Antibody Fv variants against an HTH cro/C1-type domain-containing protein

The starting design is an antibody Fv that sits on an HTH cro/C1-type domain-containing protein, mainly through its heavy-chain CDR-H1 and CDR-H3 loops. All structures and binding outcomes here are computed predictions, and none is measured.

Target sequence: MMKSHPHPGELLREDVLLPLGIEVTDAAQRLGMSRTALSRVINGHAGISPDLAIRLERAGVSTARFWMALQTNYELSRAEQRGQPAVQRLQAA

Starting design: VH: QVQLVQSGAEVKKPGSSVKVSCKASGGSIVFYAISWVRQAPGQGLEYLGWIALNDGETKYNEKFKGRVTITADKSTSTAYMELSSLRSEDTAVYYCARTVVILGRIISAFDYWGQGTMVTVSS VL: DVVMTQSPLSLPVTLGQPASISCRSSQSLLDSDGSTNLYWFQQRPGQSPRRLIYKVSKRDSGVPDRFSGSGSGTDFTLKISRVEAEDVGVYYCMQYRGNPLTFGQGTKLEIK

In silico complex, binder last:
């Protein structure tokens, strides 16, 4: 099955950095961040921040809004999978 | 991992059409495109076009525009290539291959290939 | 269309010896962003093509280091430092600087 809501950092690794042949240290330098910070993102241990999303756009990899939407969709998908308690309406239908 | 599985061989008469499918599995749909390439017996490779699975954006080799239609079913991660007005020169193995496309631009091409589909056009 | 011209079209090589395949494009493949999208594929007898080299010189995962790519502008080369029996097949270069993507005619590598 193909993933509809991949972790955006893993997508950045698998479908951007690897296909372009760019190593993590080089990518981090071009994106103006530490190698450690980028590594956490591409290994799924941190989300894509608005700062990183802007830098990806300026680096020519999609738009900042696209990356933020991916991050939002991923987080919403995970929250739905965890389940929610019973929620009462704040406003009548 | 990434795998592309194509439909079975076809034998067609001149003037008819053929539709070949390519089902993708593995990877993420977000930047995933399917390209189509053909190879006539004993000859080289010829590009036909691509489709992005996520939004249906297409690009065609203009040599085939008007005869080739590339479509996709996002829910099944399957691309289709239809070639019309078939001639004997269209006898070939038709391959699908993964291409990574961002904002309509190829950033990497043909890193995974389907097994090929033989299409034979004869009277 | 960008025309890709390979030479030689037939390449008999003695096992263990080096091999070199040339690919020339009808126009520069250097893109405005400094990238060069020149690819090499190997097709063994009876198999689908397999990508060997992307972006001129980068080896795909699992490709032996005896394969190397080089070149710039309009002239590109695939080299095999020591040909092995498993290297028999047809090698194609490809570009995607211009639409449509185009392949060279192929170079058939055979063991003498």
């Amino acid at each position: 099955m193909m993933k509809s809501h991949p972790h955006p950092g893993e997508l950045l690794r698998e479908d951007v950095l690897l296909p372009l042949g760019i190593e993590v240290t080089d990518a981090a330098q071009r994106l103006g961040m530490s190698r450690t910070a980028l590594s956490r993102v591409i290994n799924g241990h941190a989300g894509i921040s608005p700062d990183l999303a802007i830098r990806l756009e300026r680096a020519g990899v999609s738009t900042a809004r696209f990356w933020m939407a991916l991050q939002t969709n991923y987080e919403l998908s995970r929250a739905e999978q965890r389940g929610q308690p019973a929620v009462q309406r704040l406003q009548a239908a | 991992q990434v795998q592309l599985v194509q439909s079975g061989a076809e034998v067609k008469k001149p003037g008819s059409s053929v539709k070949v499918s390519c089902k993708a599995s593995g990877g993420s749909i977000v930047f995933y495109a399917i390209s189509w390439v053909r190879q006539a017996p004993g000859q080289g490779l010829e590009y036909l076009g691509w489709i992005a699975l996520n939004d249906g954006e297409t690009k065609y080799n203009e040599k085939f525009k008007g005869r080739v239609t590339i479509t996709a079913d996002k829910s099944t991660s399957t691309a289709y290539m239809e070639l019309s007005s078939l001639r004997s020169e269209d006898t070939a193995v038709y391959y699908c291959a993964r291409t990574v496309v961002i904002l309509g631009r190829i950033i990497s091409a043909f890193d995974y290939w389907g097994q090929g589909t033989m299409v034979t056009v004869s009277s | 269309d960008v025309v890709m011209t390979q030479s030689p079209l037939s390449l008999p090589v003695t096992l263990g010896q080096p091999a070199s395949i040339s690919c020339r494009s009808s126009q520069s493949l250097l893109d405005s962003d400094g990238s060069t999208n020149l690819y090499w594929f190997q097709q063994r007898p009876g198999q689908s093509p397999r990508r060997l080299i992307y972006k001129v010189s980068k080896r795909d995962s699992g490709v032996p280091d005896r394969f190397s790519g080089s070149g710039s502008g309009t002239d590109f080369t695939l080299k095999i430092s020591r040909v092995e029996a498993e290297d028999v097949g047809v090698y194609y270069c490809m570009q995607y600087r211009g639409n449509p993507l185009t392949f060279g005619q192929g170079t058939k590598l055979e063991i003498k």

Numbering is sequential along each chain. In CDR-H1, heavy-chain Gly27 and Ile29 form backbone hydrogen bonds with target Lys3, and heavy-chain Tyr32 rests on target Met2. Heavy-chain Val30 and Phe31 cover a hydrophobic patch of target Leu11, Phe66, Trp67 and Leu70. CDR-H3 reaches target Asp15, Pro19, Leu20, Val61 and Ser62, while the light chain meets target Leu20 and Gly21. Each variant is built on and compared with the best design so far, called the template.

Variant 1 mutates light-chain Tyr54 to Phe. The tyrosine, a framework residue, lies against Gly21 in a target loop. Phe54 versus the template in predicted binding: advantage to the variant. The ring still covers Gly21, which suggests that the hydroxyl adds little and may be costly to shield from water. Phe54 is carried forward.

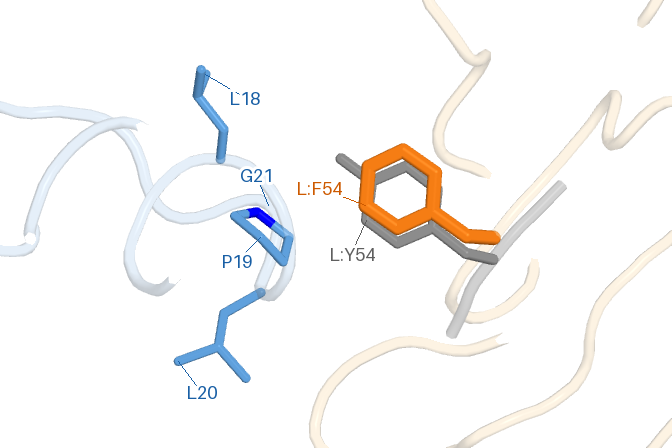
Light-chain Tyr54 to Phe, with the old side chain in gray, the new one in orange and target Leu18, Pro19, Leu20 and Gly21 in blue. Each close-up shows one of several predicted models, with close polar atoms joined by dashes; the text follows the consensus of the predictions, so the two can differ.

Variant 2 mutates heavy-chain Phe31 to Tyr. The phenylalanine contacts Leu11, Phe66 and Trp67 on the target's helices. The Tyr31 variant is predicted to bind far less strongly. It cannot be placed reliably on the target, so its contacts are unknown. Possibly this hydrophobic patch has neither room nor a partner for the hydroxyl.

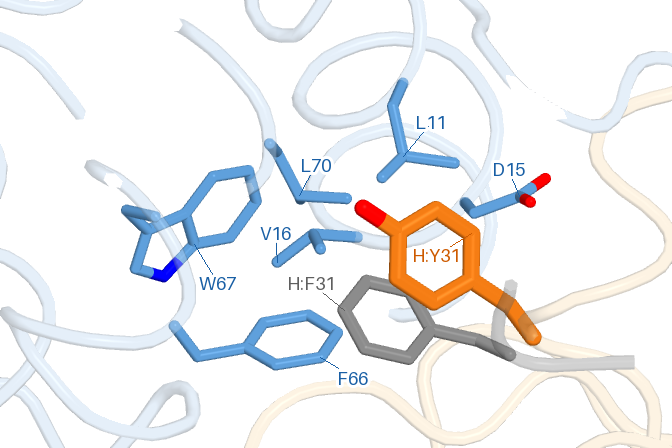
Heavy-chain Phe31 to Tyr, laid onto the template's pose near target Leu11, Phe66 and Trp67.

Variant 3 mutates heavy-chain Tyr32 to Met in CDR-H1, where the ring leans on target Met2. In terms of predicted binding, this is an improvement over the template. Met32 keeps that contact, and heavy-chain Phe31 now reaches target Val16. Heavy-chain Ser28 and Val30 lose their packing with target Pro6, and heavy-chain Ile29 loses its hydrogen bond to target Lys3. The flexible methionine may let the loop settle differently on the hydrophobic patch. Met32 joins the template.

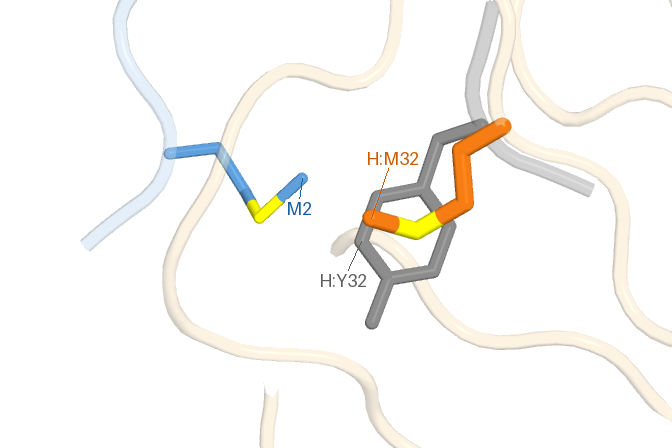
Heavy-chain Tyr32 to Met beside target Met2.

Variant 4 mutates light-chain Val56 to Ile in CDR-L2. The valine has no consistent contact with the target. After the mutation, the binder is expected to hold on about as tightly as the template does. Isoleucine also makes no lasting contact, which probably explains the tie. Val56 stays.

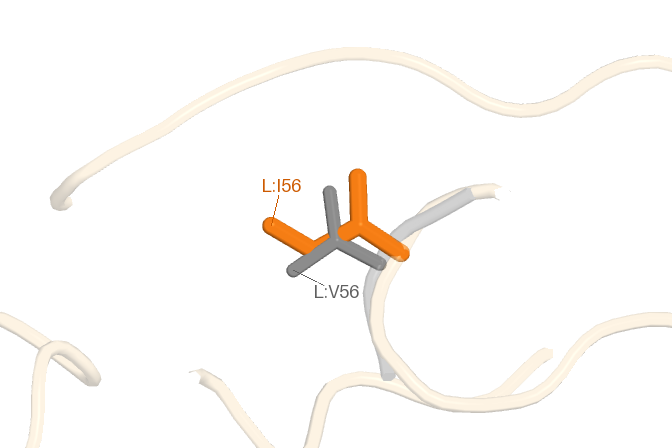
Light-chain Val56 to Ile, with no target residue near enough to draw.

Variant 5 mutates heavy-chain Gly27 to Val. The glycine's backbone is hydrogen-bonded to that of target Lys3. Val27 versus the template in computed binding: a large advantage to the template. The hydrogen bond disappears, and valine finds no stable contact in its place. Heavy-chain Met32 lets go of target Met2, and heavy-chain Phe31 trades target Val16 for Asp15. The backbone pairing may need a close approach or a conformation that glycine allows.

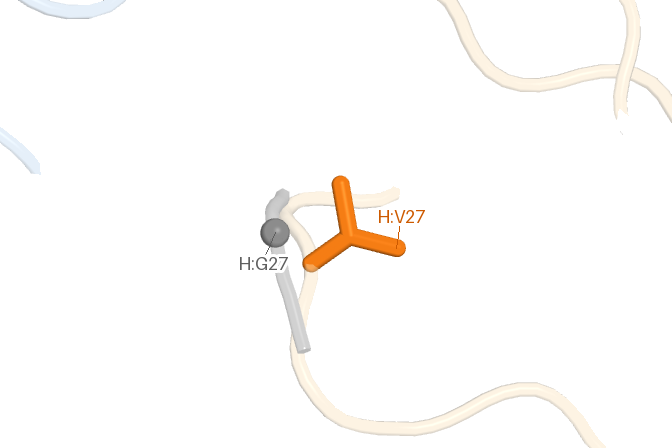
Heavy-chain Gly27 to Val, with no target residue within drawing range.

Variant 6 mutates heavy-chain Phe31 to Leu. In the current template, the ring touches target Leu11, Val16, Ser62, Phe66 and Trp67. The Leu31 variant is predicted to bind less strongly. Leucine keeps target Leu11 and Phe66 and adds Asp15, but misses Val16, Ser62 and Trp67. Heavy-chain Ser28 gains a hydrogen bond to the target Lys3 backbone, and heavy-chain Val30 regains target Pro6. These gains apparently cannot replace the broad aromatic face, and Phe31 stays.

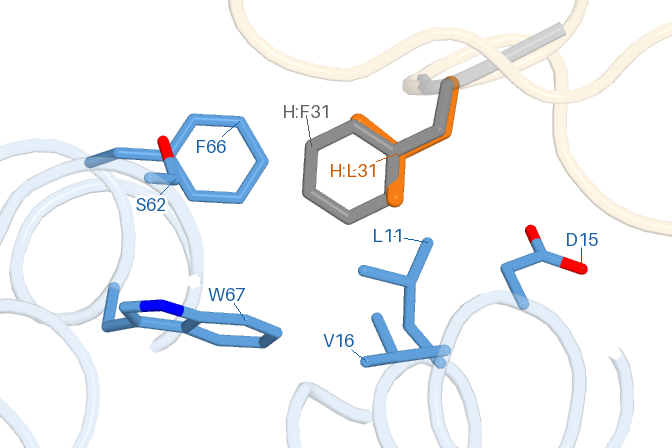
Heavy-chain Phe31 to Leu among target Leu11, Asp15, Val16, Ser62, Phe66 and Trp67.

Variant 7 mutates heavy-chain Ile102 to Tyr in CDR-H3. The isoleucine sits against target loop residues Val61 and Ser62. In terms of modelled binding, this is a large step backward from the template. No dependable arrangement of the complex emerges, so it is only a guess that the longer, polar-tipped ring fails to fit.

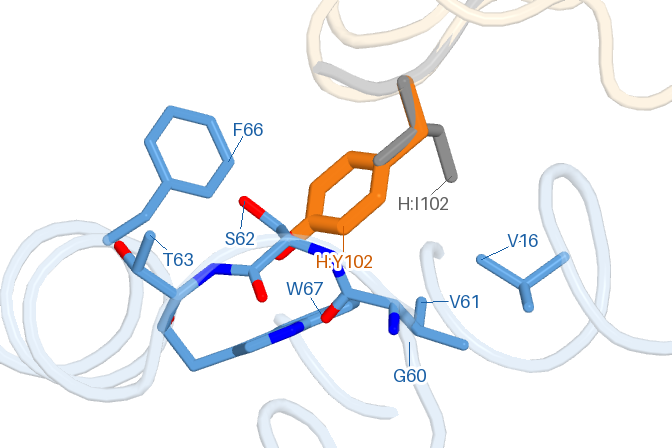
Heavy-chain Ile102 to Tyr, laid onto the template's pose near target Val61, Ser62 and Thr63.

Variant 8 mutates heavy-chain Phe31 to Ile, replacing the ring that spans target Leu11, Val16, Ser62, Phe66 and Trp67. After the mutation, the binder is predicted to hold on much more loosely than the template does. Its placement is too uncertain to read contacts from. With tyrosine and leucine also behind, the site seems to select phenylalanine for both its shape and its lack of polarity.

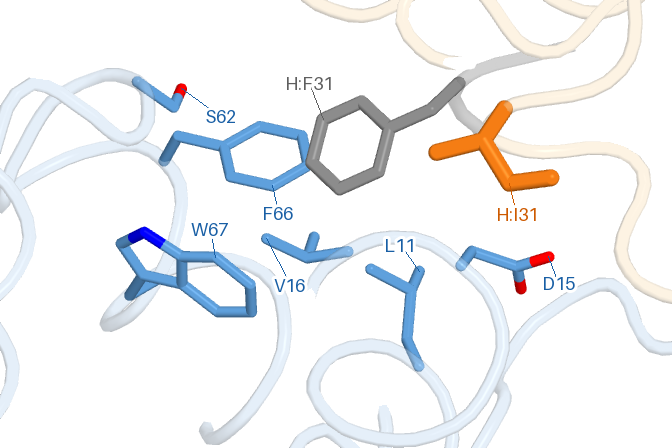
Heavy-chain Phe31 to Ile near target Leu11, Val16, Phe66 and Trp67.

Variant 9 mutates heavy-chain Gly26 to Ala in CDR-H1. The glycine only grazes target Met1 and Met2. Ala26 versus the template in predicted binding: a tie. Alanine touches the same residues just as lightly. Heavy-chain Ser25 gains a backbone hydrogen bond with target Met1, and target Met2 picks up heavy-chain Ala24 while losing heavy-chain Met32. These shifts may cancel, and Gly26 stays.

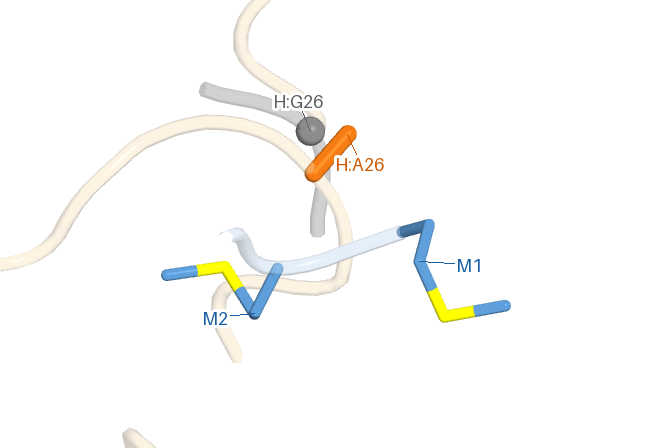
Heavy-chain Gly26 to Ala beside target Met1 and Met2.

Variant 10 mutates heavy-chain Val100 to Ile in CDR-H3. In the template, the valine rests on target Pro19. The Ile100 variant is predicted to bind more strongly. Isoleucine contacts both Asp15 and Pro19 on the target's helical surface, so its extra carbon probably fills space that valine leaves open. Ile100 is carried forward.

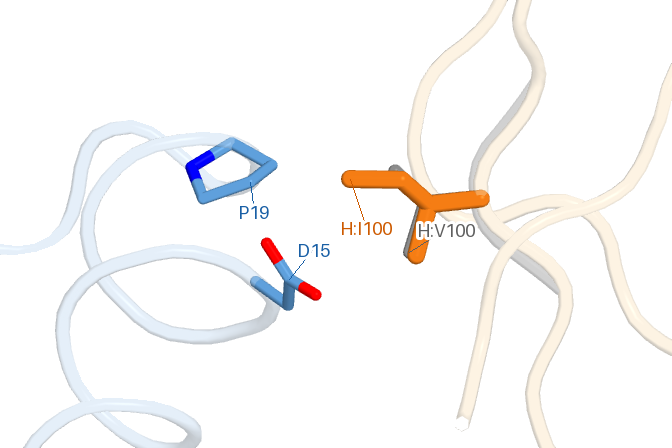
Heavy-chain Val100 to Ile beside target Asp15 and Pro19.

Variant 11 mutates light-chain Lys55 to Leu in CDR-L2, where the lysine lies against target Leu20. In terms of computed binding, this is neither a gain nor a loss relative to the template. Leucine keeps the contact, and heavy-chain Val30 picks up target Pro6. The hydrocarbon part of lysine may already supply what leucine offers. Lys55 stays.

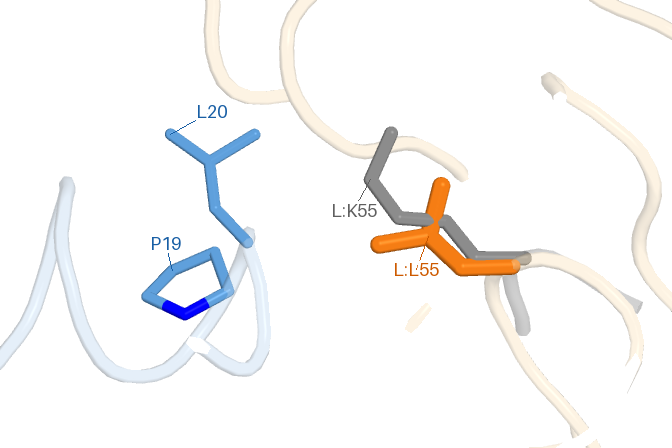
Light-chain Lys55 to Leu beside target Pro19 and Leu20.

Variant 12 mutates heavy-chain Gly27 to Leu, at the backbone pairing with target Lys3. After the mutation, the binder is expected to hold on far more loosely than the template does. Leucine merely brushes target Met2, and the hydrogen bond is gone. Leucine is not branched next to the backbone as valine is, so bulk or the loss of glycine's flexibility is the likelier shared cause.

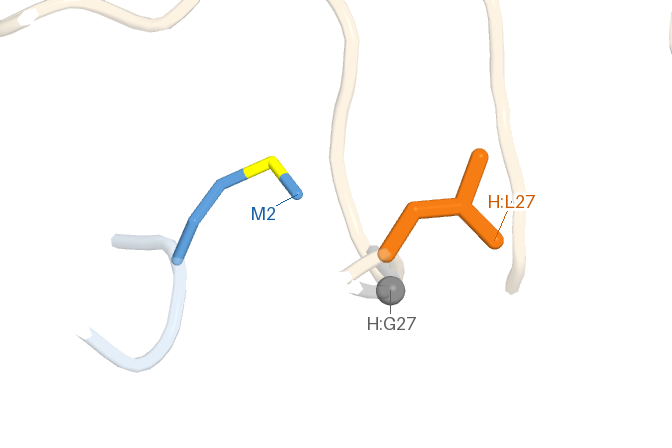
Heavy-chain Gly27 to Leu near target Met2.

Variant 13 mutates heavy-chain Ser28 to Glu in CDR-H1. The serine makes only glancing contact with target Met2, Pro6, Leu11 and Asp15. Glu28 versus the template in predicted binding: advantage to the template, by a wide margin. Glutamate packs against target Pro6 and Leu11, so the contacts alone do not explain the drop. A negative charge beside hydrophobic residues and near target Asp15 may be the cost.

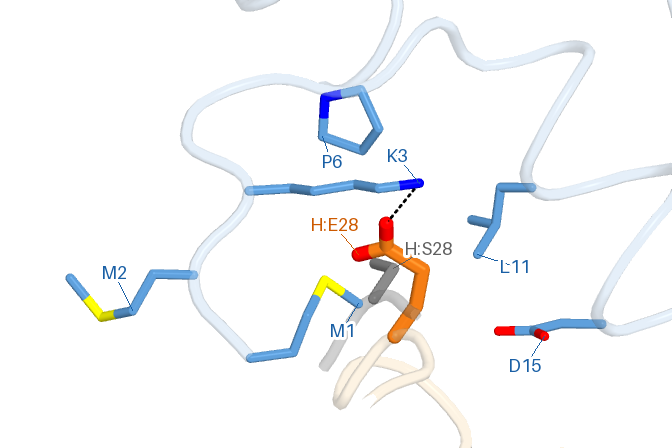
Heavy-chain Ser28 to Glu near target Met2, Lys3, Pro6, Leu11 and Asp15.

Variant 14 mutates heavy-chain Gly27 to Ile, replacing the backbone partner of target Lys3. The Ile27 variant is computed to bind much less strongly. Isoleucine keeps no persistent contact with the target. Valine, leucine and isoleucine all lose the same hydrogen bond, which supports the idea that the pairing cannot accommodate a bulky side chain.

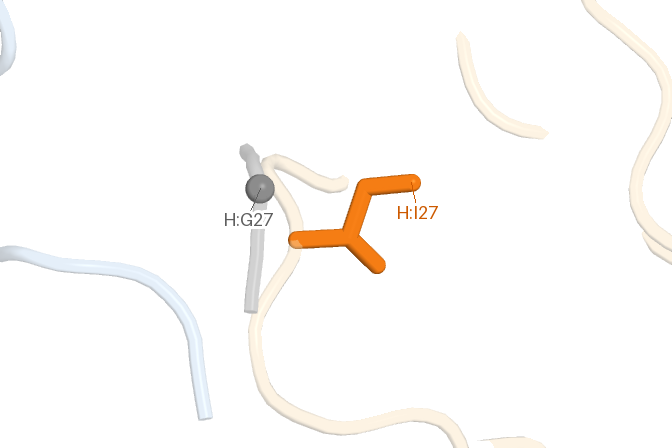
Heavy-chain Gly27 to Ile, with no target residue close enough to show.

Variant 15 mutates heavy-chain Ser108 to Asp in CDR-H3, where the serine touches target Pro19. In terms of predicted binding, this is a long step backward from the template. Aspartate still touches Pro19, so the contacts give no explanation. Proline cannot donate a hydrogen bond, and a carboxylate beside it may lose water without compensation.

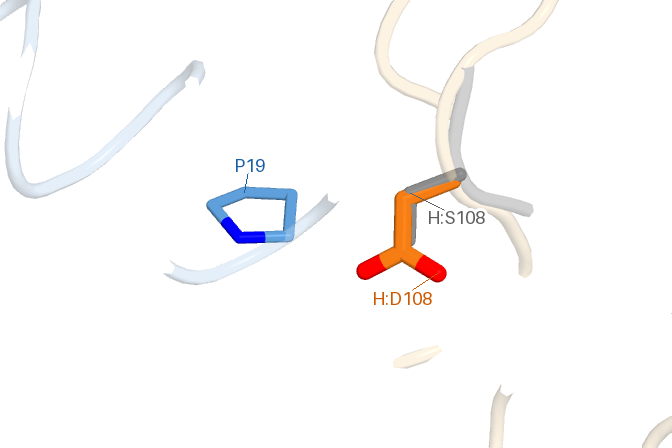
Heavy-chain Ser108 to Asp beside target Pro19.

Variant 16 mutates light-chain Phe54 to Leu, replacing the ring over target Gly21. After the mutation, the modelled binder holds on much more loosely than the template does. Leucine only skims target Pro19, Leu20 and Gly21, and light-chain Lys55 loses target Leu20, although heavy-chain Arg98 gains a salt bridge with target Asp15. A flat ring probably suits the exposed backbone at Gly21 better than a branched chain does. Phe54 stays.

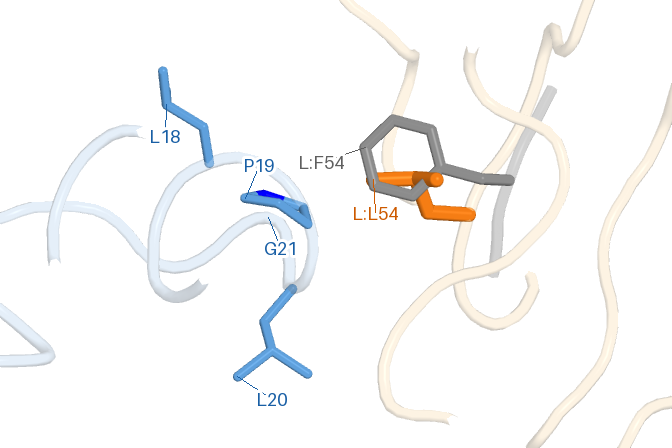
Light-chain Phe54 to Leu beside target Leu18, Pro19, Leu20 and Gly21.

The best design overall is variant 10, which combines light-chain Tyr54 to Phe, heavy-chain Tyr32 to Met and heavy-chain Val100 to Ile. Its predicted binding is far better than that of the starting design, and its interface is modelled with moderate confidence.

Final design: VH: QVQLVQSGAEVKKPGSSVKVSCKASGGSIVFMAISWVRQAPGQGLEYLGWIALNDGETKYNEKFKGRVTITADKSTSTAYMELSSLRSEDTAVYYCARTIVILGRIISAFDYWGQGTMVTVSS VL: DVVMTQSPLSLPVTLGQPASISCRSSQSLLDSDGSTNLYWFQQRPGQSPRRLIFKVSKRDSGVPDRFSGSGSGTDFTLKISRVEAEDVGVYYCMQYRGNPLTFGQGTKLEIK

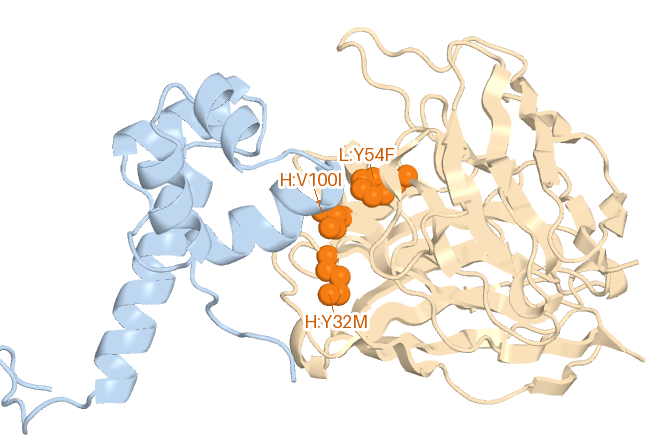
The whole final complex, with the target in pale blue, the binder in pale orange and the side chains that differ from the start as orange spheres.

Against this target, the predictions favor closely fitted nonpolar side chains together with backbone pairing at the target's N-terminus. On the helical patch of target Leu11, Phe66 and Trp67, they prefer heavy-chain Phe31 to leucine, and by a wide margin to isoleucine or tyrosine. At the N-terminus, they favor heavy-chain Gly27 for the hydrogen bond with target Lys3, and the flexible heavy-chain Met32 against target Met2. They also favor heavy-chain Ile100 across target Asp15 and Pro19, heavy-chain Ile102 on target Val61 and Ser62, and the plain aromatic ring of light-chain Phe54 over target Gly21.

The mutations tried at heavy-chain position 26 and light-chain positions 55 and 56 make little predicted difference. The predictions strongly disfavor bulky side chains at heavy-chain position 27, tyrosine at heavy-chain position 102, leucine at light-chain position 54, and the acidic residues tried at heavy-chain positions 28 and 108, where a small, neutral serine is preferred.